# Stepwise modification of a nanobody against HcpC

## The target, its site and the starting binder

The target was the putative beta-lactamase HcpC from *Ruminococcus*, and the sequence modelled may be one domain of it.

Target sequence: MSLFDKMKKHQPPEKPNDGEFKSDVNTILHGTSVQNRKEMCELEYMKARRLLKNPTVETVARAKNIMNTLATDFDYLPAVLWMAEFSVNGVKNPEQAAMWYKKAADLGSANGASKIADILMDGRGVTRNPKLAMEYYKIAADNGIASASFALGEYYAKTGNREEAVKAYEKAVKGGYKDAEKKLAKLKKKF

The binder was a nanobody, a single antibody domain that contacts its target mainly through three loops, CDR1, CDR2 and CDR3.

Starting binder: QVQLQESGGGLVQAGGSLRLSCAASGSDFTMVYVGWYRQAPGKQRELVAHSLVGMPDNYADSVKGRFTISRDNAKNTVYLQMNSLKPEDTAVYYCNAIVQYPSGVMYSYWGQGTQVTVSS

The predicted pose of the binder on its target:
């Protein structure tokens, strides 16, 4: 089905002929629908987390099904992150983990961006791509992920970009990533 | 199949510490859930602490601040660090794990238990 076919099939809803029809239905429905959908997702997510408080094979399986539905069908970011972590630690499937972390990053997760960057640096479940990893690290670092600032520092230092490495390590230190202090000191000592 | 082996129990004075270990035998699985339970004579088995992938660790109110659950995924081993032990902590301690195989199938396993005795 082409884009034009989809556009042609869209028809506005028929207005009731009783005078009770709301004049700004599109704005109200879209705003209300988005907010109601988010609230429904939060309730289902909380239901899944409640199941996980009393873990059995059945409750874990049911919670996983809820999380998968929220992540795939509703793009609910907390569920996407849960599925990503479960793919790493529960299933040990790096290709699946990469998919979920990329989706989390695309949905605006700084933590997701940092995680997919790590995966791209190592080539776990995807072709190794350090240049793309740096783009994700920049997004994560700009949104307060100190370990991403450290990773940028490591990359700049390795590629001979001392000035940028110093800036990146300083940002990591400011963000509380203490391991960057030793790296920063070593880099300054060379001069 | 997976077998769980607890160790680290024994006799300890009140106020002392013990570290329990639960080692899972085998390969090609992940422990999606691990839990420590205890059962004193004549009482029902109760949850002490558990760790579930994707969730914060959780503790019974009676052990909060004194006990810590941790994992070593490379060794498929779970630990329970028990500090400031009290006589009421005396029990057989069991580990429980829910494991998942690559097929996605999950199973629950229990260890045989290790005795912890806290004397006054």
């Amino acid at each position: 089905m082409s884009l034009f076919d989809k556009m042609k099939k869209h028809q506005p809803p028929e207005k009731p002929n009783d005078g009770e029809f709301k004049s700004d239905v599109n704005t109200i429905l879209h705003g209300t629908s988005v907010q109601n959908r988010k609230e429904m997702c939060e309730l289902e997510y909380m239901k899944a987390r409640r199941l996980l408080k009393n873990p059995t094979v059945e409750t874990v399986a049911r919670a996983k099904n809820i999380m998968n539905t929220l992540a795939t069908d509703f793009d609910y970011l907390p569920a996407v992150l849960w599925m990503a972590e479960f793919s790493v630690n529960g299933v040990k499937n790096p290709e699946q983990a990469a998919m979920w972390y990329k989706k989390a990053a695309d949905l605006g997760s700084a933590n997701g961006a940092s995680k997919i960057a790590d995966i791209l640096m190592d080539g776990r479940g995807v072709t190794r791509n350090p240049k793309l990893a740096m783009e994700y690290y920049k997004i994560a670092a700009d949104n307060g992920i100190a370990s991403a600032s450290f990773a940028l520092g490591e990359y700049y230092a390795k590629t001979g970009n001392r000035e940028e490495a110093v800036k990146a390590y300083e940002k990591a230190v400011k963000g509380g990533y203490k391991d960057a202090e030793k790296k920063l000191a070593k880099l300054k000592k060379k001069f | 199949q997976v077998q769980l082996q607890e160790s680290g129990g024994g006799l300890v004075q009140a106020g002392g510490s013990l570290r329990l270990s639960c080692a899972a035998s085998g390969s090609d699985f992940t422990m999606v859930y691990v839990g420590w339970y205890r059962q004193a004579p004549g009482k029902q088995r109760e949850l002490v602490a558990h760790s579930l992938v994707g969730m914060p660790d959780n503790y019974a109110d009676s052990v909060k601040g004194r006990f810590t659950i941790s994992r070593d995924n490379a060794k498929n081993t779970v630990y329970l660090q028990m500090n400031s032990l009290k006589p009421e902590d005396t029990a057989v301690y069991y580990c429980n794990a829910i494991v998942q195989y690559p097929s996605g199938v999950m199973y629950s396993y229990w260890g045989q238990g290790t005795q912890v005795t806290v004397s006054s």

Residues are numbered sequentially along each chain, not by an antibody scheme. No binding experiment was carried out: the structures and every effect on binding alike were computed by models.

The site lay mostly on helices. One part was nonpolar, formed by the target's L52, V57, V60 and A61 with P55 and T56 in a neighboring loop. A second part comprised W82, E85, F86, N89, G90 and V91. Basic residues, R49, K53, K64 and K92, were spread among them.

In the starting model, CDR1 placed V32 against the target's F86 and G90, and Y33 against P55. T30 lay on G90 and K92 and hydrogen-bonded to the backbone of G90. In CDR2, H50 and L52 met P55, L52 also met the target's own L52, V53 lay on F86 and N89, and M55 covered R49 and L52. CDR3 contributed I98 on T56 and V57, Q100 on F86, and M106 on V60 and A61. Each mutant below was built from the best design so far and compared with it.

## V32I

The change V32I lengthened a nonpolar side chain in CDR1. After V32I, the binder was predicted to bind tighter, by a clear margin. V32 had rested on the target's F86 and G90, and I32 kept both contacts, while M106 in CDR3 additionally reached V57. The likely reason is that isoleucine, larger than valine but equally nonpolar, filled the space beside F86 more fully. V32I was carried forward.

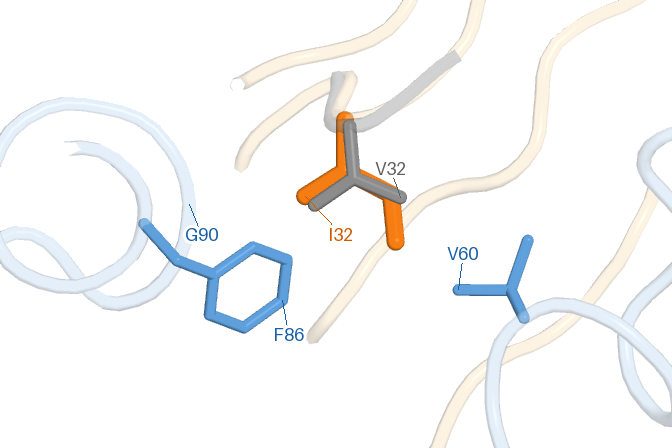
V32I, with the old side chain in gray, the new one in orange and the target's V60, F86 and G90 in blue. The close-ups each come from a single predicted structure, whose polar contacts are dashed; the text follows the consensus of the predictions, so the two can differ.

## P56R/I98R/S108R

This mutant introduced three arginines, one in CDR2 (P56R) and two in CDR3 (I98R and S108R). Predicted affinity for the P56R/I98R/S108R variant went down, and by a large amount. Before the changes, I98 had been in contact with the target's P55, T56 and V57, whereas P56 and S108 made only marginal contact, with R49 and V57 respectively. The mutant's binding pose could not be modelled reliably, so its new contacts are unknown. Three added positive charges probably suited a site that already carried several basic residues poorly, but the share of each arginine cannot be separated. The best design so far remained the V32I mutant.

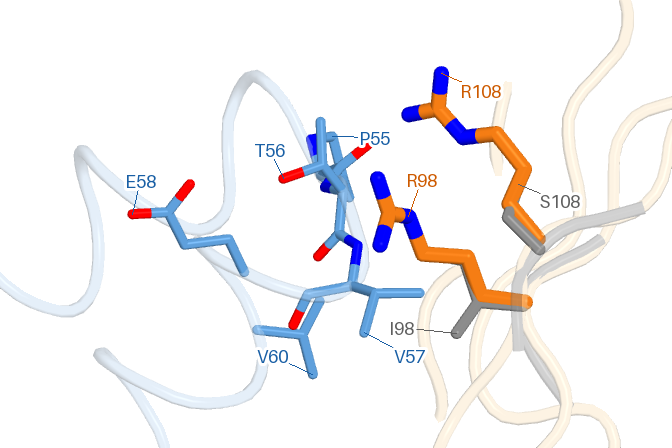
I98R and S108R laid onto the earlier design's pose, with the target's P55, T56, V57, E58 and V60.

## V53L/M106Y/S108V

Here V53L enlarged a CDR2 side chain, while M106Y and S108V altered two positions in CDR3. Introducing V53L/M106Y/S108V into the binder strongly decreased its predicted affinity for the target. V53 had previously lain on the target's F86, N89 and G90, and M106 on V57, V60 and A61; S108 had only grazed V57. The modelled complex gave no dependable arrangement for the new side chains. All three were bulkier than those they replaced, so crowding is a plausible cause, although the mutant does not show at which position. The V32I design was retained.

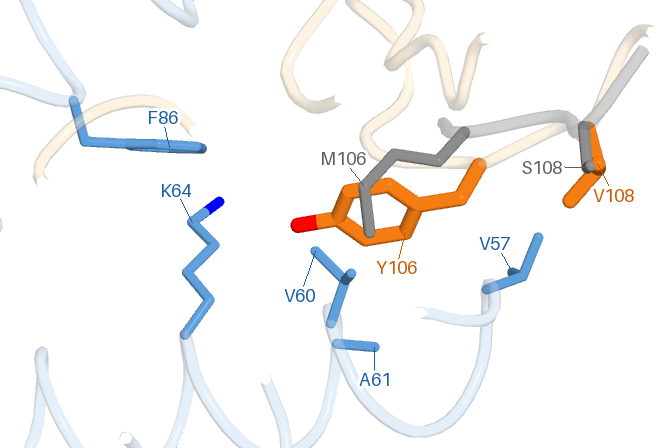
M106Y and S108V, with the target's V57, V60, A61, K64 and F86.

## M31I

M31I exchanged one nonpolar side chain for another in CDR1, next to the improved position 32. The binder with M31I was predicted to bind the target about as avidly as the best design so far. M31 had made no lasting contact with the target, and I31 gained only a slight touch on N89. A position so little involved in the interface probably had little to offer through a change of nonpolar side chain. M31 was therefore kept.

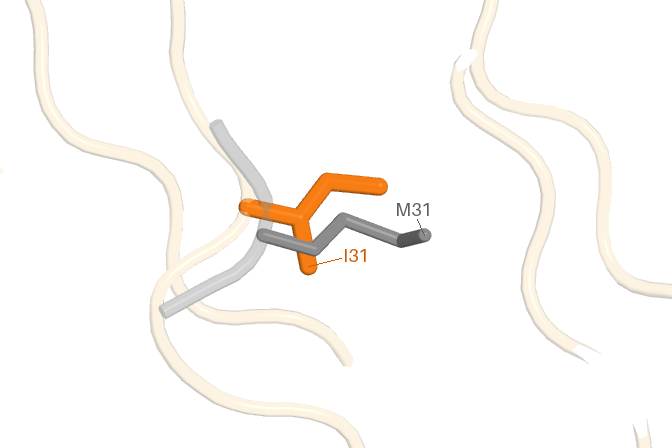
M31I, with no target residue close enough to be drawn.

## G54P

G54P replaced the glycine in CDR2, which has no side chain, with proline. Following G54P, the modelled binder–target complex showed improved binding, again by a clear margin. G54 had come only marginally near the target's R49, W82 and E85. P54 instead lay firmly on W82, E85 and F86, and the framework residue N73 gained a contact with K92. There were losses as well: T30 gave up its hydrogen bond to the backbone of G90, and V53 no longer lay on F86. The new nonpolar surface against the aromatic W82 and F86 probably outweighed them. G54P joined V32I in the best design so far.

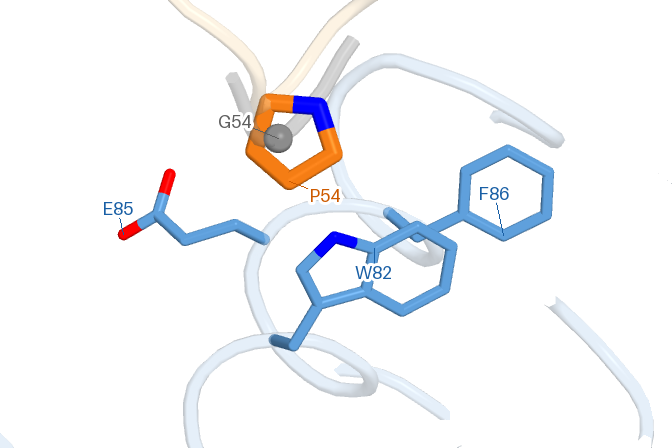
G54P, with the target's W82, E85 and F86.

## I98P

I98P was a single change in CDR3, at a position altered earlier only alongside two others. After I98P, the binder was predicted to bind much more loosely. I98 had been set against the target's P55, T56 and V57, a largely nonpolar patch, and with proline in its place no trustworthy pose emerged. Proline is nonpolar too, so polarity cannot be the explanation; its smaller side chain and its restriction of the loop's backbone may both have disturbed this contact. The change was discarded and I98 stayed.

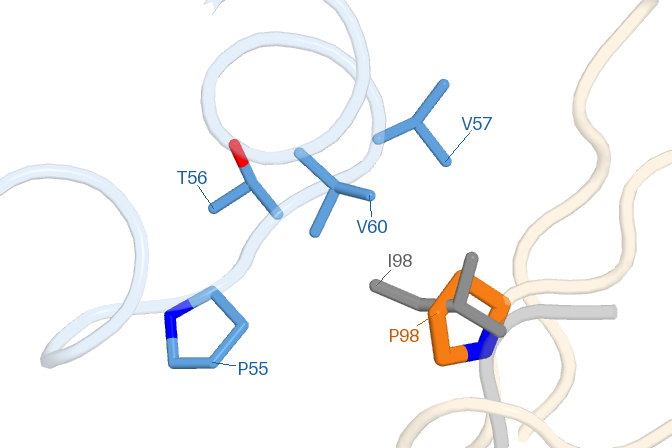
I98P laid onto the earlier design's pose, with the target's P55, T56, V57 and V60.

## M106L

M106L substituted one nonpolar CDR3 side chain for another. Predicted affinity for the M106L variant stayed about the same. M106 had covered the target's V57, V60 and A61, and L106 covered the same three residues. Leucine and methionine are similar in size and polarity, which probably explains why the exchange had so little effect. The best design so far kept its methionine.

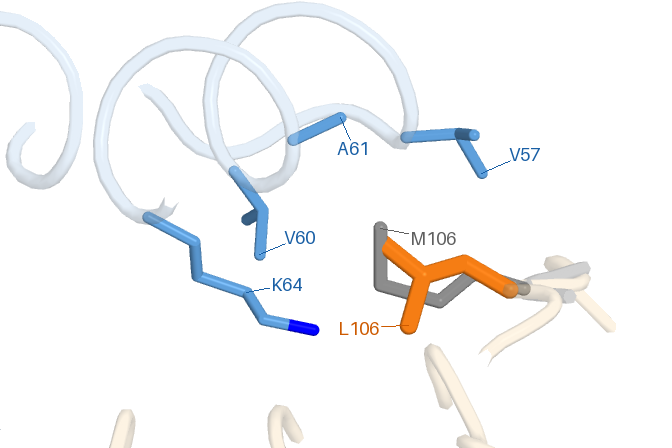
M106L, with the target's V57, V60, A61 and K64.

## Y107S

Y107S removed a large aromatic side chain from CDR3 and left a small polar one. Introducing Y107S into the binder left its predicted affinity for the target essentially unchanged. Y107 had made only glancing contact with the target's V57, and S107 did the same. The tyrosine's bulk was apparently contributing little to binding. Y107 was nonetheless retained in the best design so far.

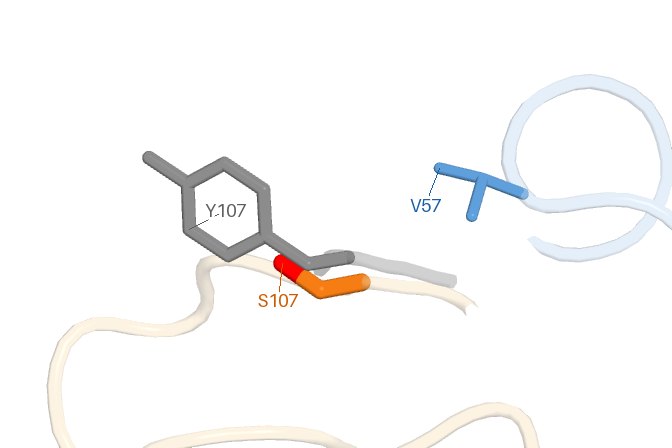
Y107S, with the target's V57.

## P54V

P54V revisited the CDR2 position where proline had replaced glycine. The binder with P54V was predicted to bind the target about as avidly as the best design so far. V54 remained on the target's W82, E85 and F86, just as P54 had. T30 also recovered its hydrogen bond to the backbone of G90, and V53 met F86 and G90, yet these extra contacts brought no predicted gain. A compact nonpolar side chain, rather than proline specifically, may be what this position needed. P54 was kept.

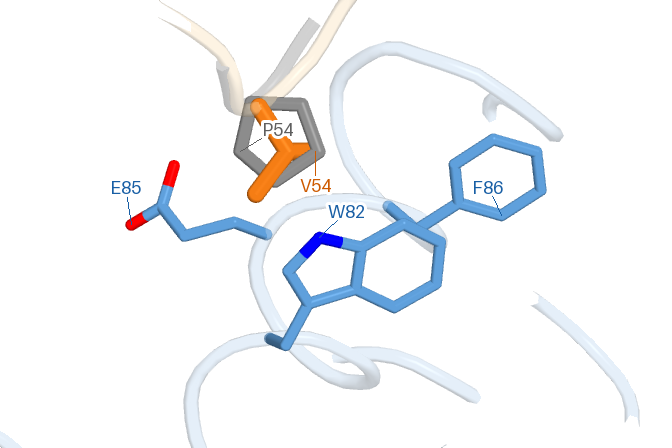
P54V, with the target's W82, E85 and F86.

## I32R/V53T/Y107H

This mutant combined I32R in CDR1, V53T in CDR2 and Y107H in CDR3. Following I32R/V53T/Y107H, the modelled binder–target complex showed severely impaired binding. I32 had been seated on the target's F86 and G90 and V53 on N89, while Y107 merely brushed V57. None of the replacements could be placed with confidence. The charge that I32R brought to a nonpolar contact is a reasonable suspect, but the combination does not isolate it. The best design so far was unchanged.

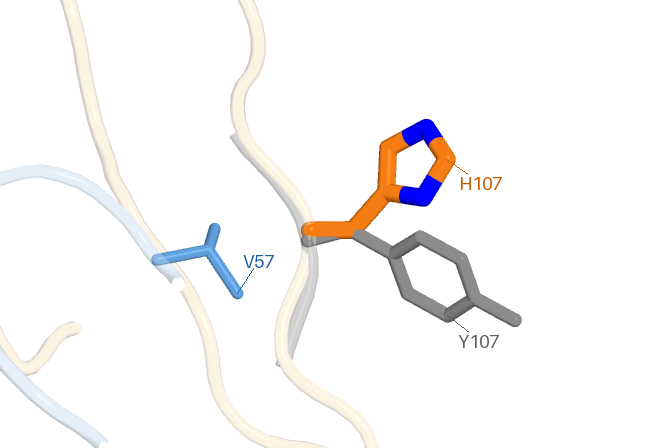
Y107H from the I32R/V53T/Y107H mutant, laid onto the earlier design's pose, with the target's V57.

## Y107H

Y107H was next made alone. After Y107H, the binder was predicted to bind about as before. H107 grazed the target's V57 in the same way as Y107, consistent with a position at the margin of the interface. The result also suggests that the histidine was not, by itself, responsible for the large predicted loss in the preceding combination. Y107 stayed in place.

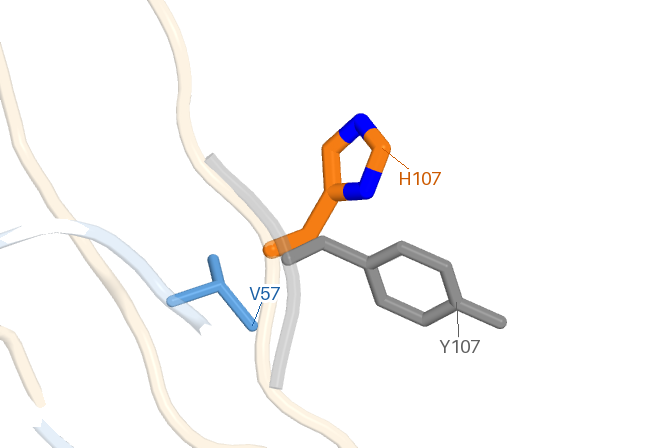
Y107H as a single change, with the target's V57.

## L52R

L52R placed a long, positively charged side chain in the middle of CDR2. Predicted affinity for the L52R variant went down sharply. The binder's L52 had been in contact with the target's L52, one nonpolar side chain against another, and no reliable pose was obtained for the arginine. The added charge probably suited neither that leucine nor the basic R49 and K53 nearby on the target. The binder's L52 was retained.

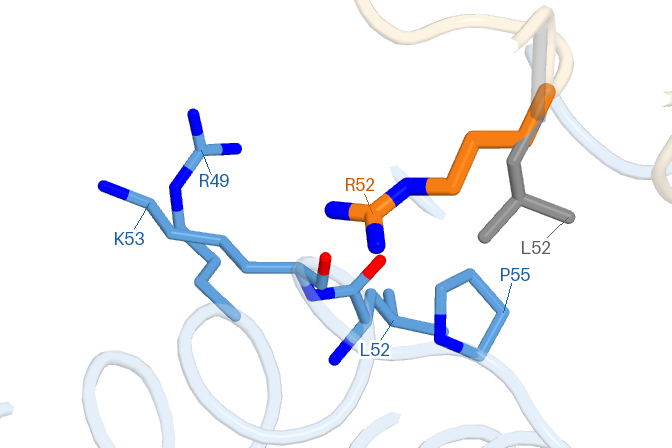
L52R laid onto the earlier design's pose, with the target's R49, L52, K53 and P55.

## T30S/M106L/Y107S

This mutant brought together M106L and Y107S, both tried singly before, and T30S, a small trimming of a CDR1 side chain. Introducing T30S/M106L/Y107S into the binder clearly increased its predicted affinity for the target. The contacts do not explain why. T30 had lain on the target's G90, V91 and K92, whereas S30 only skimmed G90 and V91. L106 kept V60 and A61 but lost V57, S107 touched V57 as lightly as Y107 had, and V53 gained G90. Since M106L and Y107S had each been neutral alone, T30S or the combination may have been responsible; T30S was never tested by itself. All three changes were carried forward.

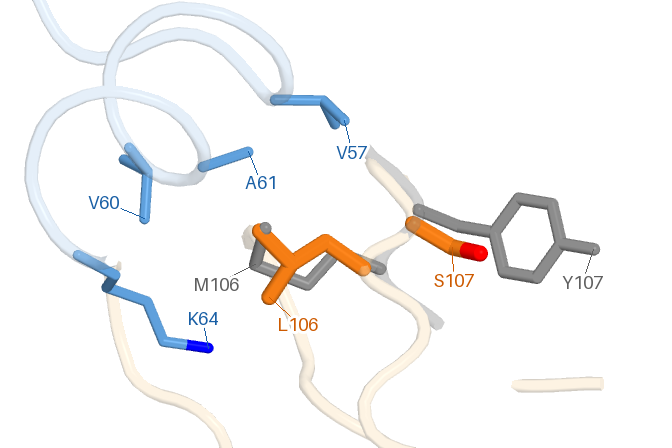
M106L and Y107S, with the target's V57, V60, A61 and K64.

## S30D/M31S/M55Q

S30D and M31S altered neighboring CDR1 positions, and M55Q made a CDR2 side chain more polar. The binder with S30D/M31S/M55Q was predicted to bind the target far less avidly than the best design so far. S30 had only skimmed G90 and V91, and M31 had no steady partner, but M55 had covered the target's R49 and L52. The modelled pose was no longer dependable. Loss of the nonpolar M55 may have weakened the contact with L52, though the other two changes cannot be excluded. None was kept.

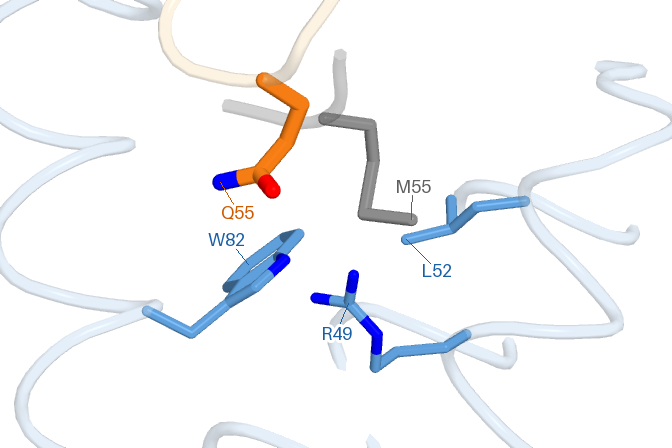
M55Q laid onto the earlier design's pose, with the target's R49, L52 and W82.

## P54L/L106W/S107I

P54L in CDR2 was combined with L106W and S107I in CDR3. Following P54L/L106W/S107I, the modelled binder–target complex showed strongly impaired binding. P54 had rested on the target's W82, E85 and F86 and L106 on V60 and A61, while S107 had scarcely met V57. No credible pose was found for the mutant. All three new side chains were larger, so excess bulk is a possible cause, but its location remains open. The T30S/M106L/Y107S mutant was still the best design.

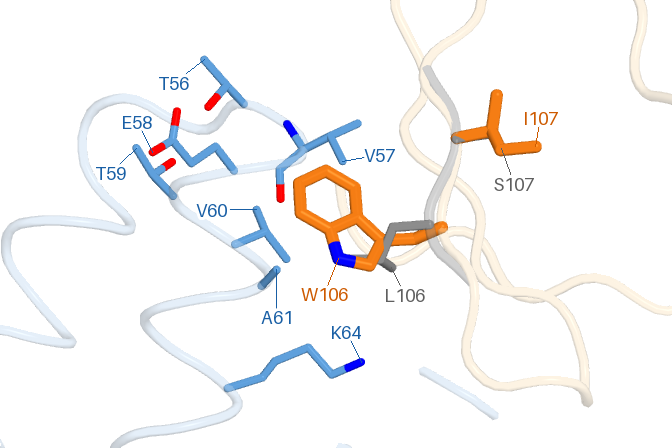
L106W and S107I laid onto the earlier design's pose, with the target's T56, V57, E58, T59, V60, A61 and K64.

## The resulting design

The overall best design carried T30S, V32I, G54P, M106L and Y107S. It was predicted to bind far better than the starting nanobody, with moderate confidence in the modelled interface.

Best binder: QVQLQESGGGLVQAGGSLRLSCAASGSDFSMIYVGWYRQAPGKQRELVAHSLVPMPDNYADSVKGRFTISRDNAKNTVYLQMNSLKPEDTAVYYCNAIVQYPSGVLSSYWGQGTQVTVSS

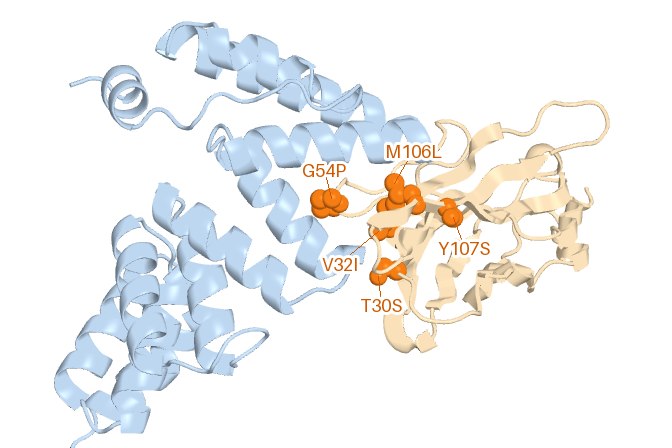
The whole complex, with the target in pale blue, the binder in pale orange and the side chains that differ from the start as orange spheres.

## What this target wants from a binder

The predictions favor a largely nonpolar binding surface whose side chains are sized to the site. At position 32, isoleucine against the target's F86 and G90 was preferred to valine; arginine appeared only in a failed combination. At position 54, proline improved on glycine by covering W82, E85 and F86, and valine served about equally well.

Position 52 should remain nonpolar, since arginine alone was predicted to be severely damaging. Isoleucine 98 should be kept against P55, T56 and V57, because proline alone was also predicted to be very harmful. At position 106, leucine and methionine were interchangeable when compared directly, whereas tyrosine and tryptophan occurred only in failed combinations. M55, over R49 and L52, is best left nonpolar, although the evidence against glutamine is similarly confounded.

Y33, H50 and Q100 also contributed modelled contacts, Q100 through a hydrogen bond to K64, but they were never varied. Position 107 tolerated tyrosine, serine and histidine, and position 31 accepted isoleucine, so neither seems a promising place to seek affinity through similar changes. Serine at position 30 belonged to an improved combination and merits a test alone. Above all, the predictions advise against adding positive charge to the nonpolar contacts, and urge caution with bulky side chains in CDR3.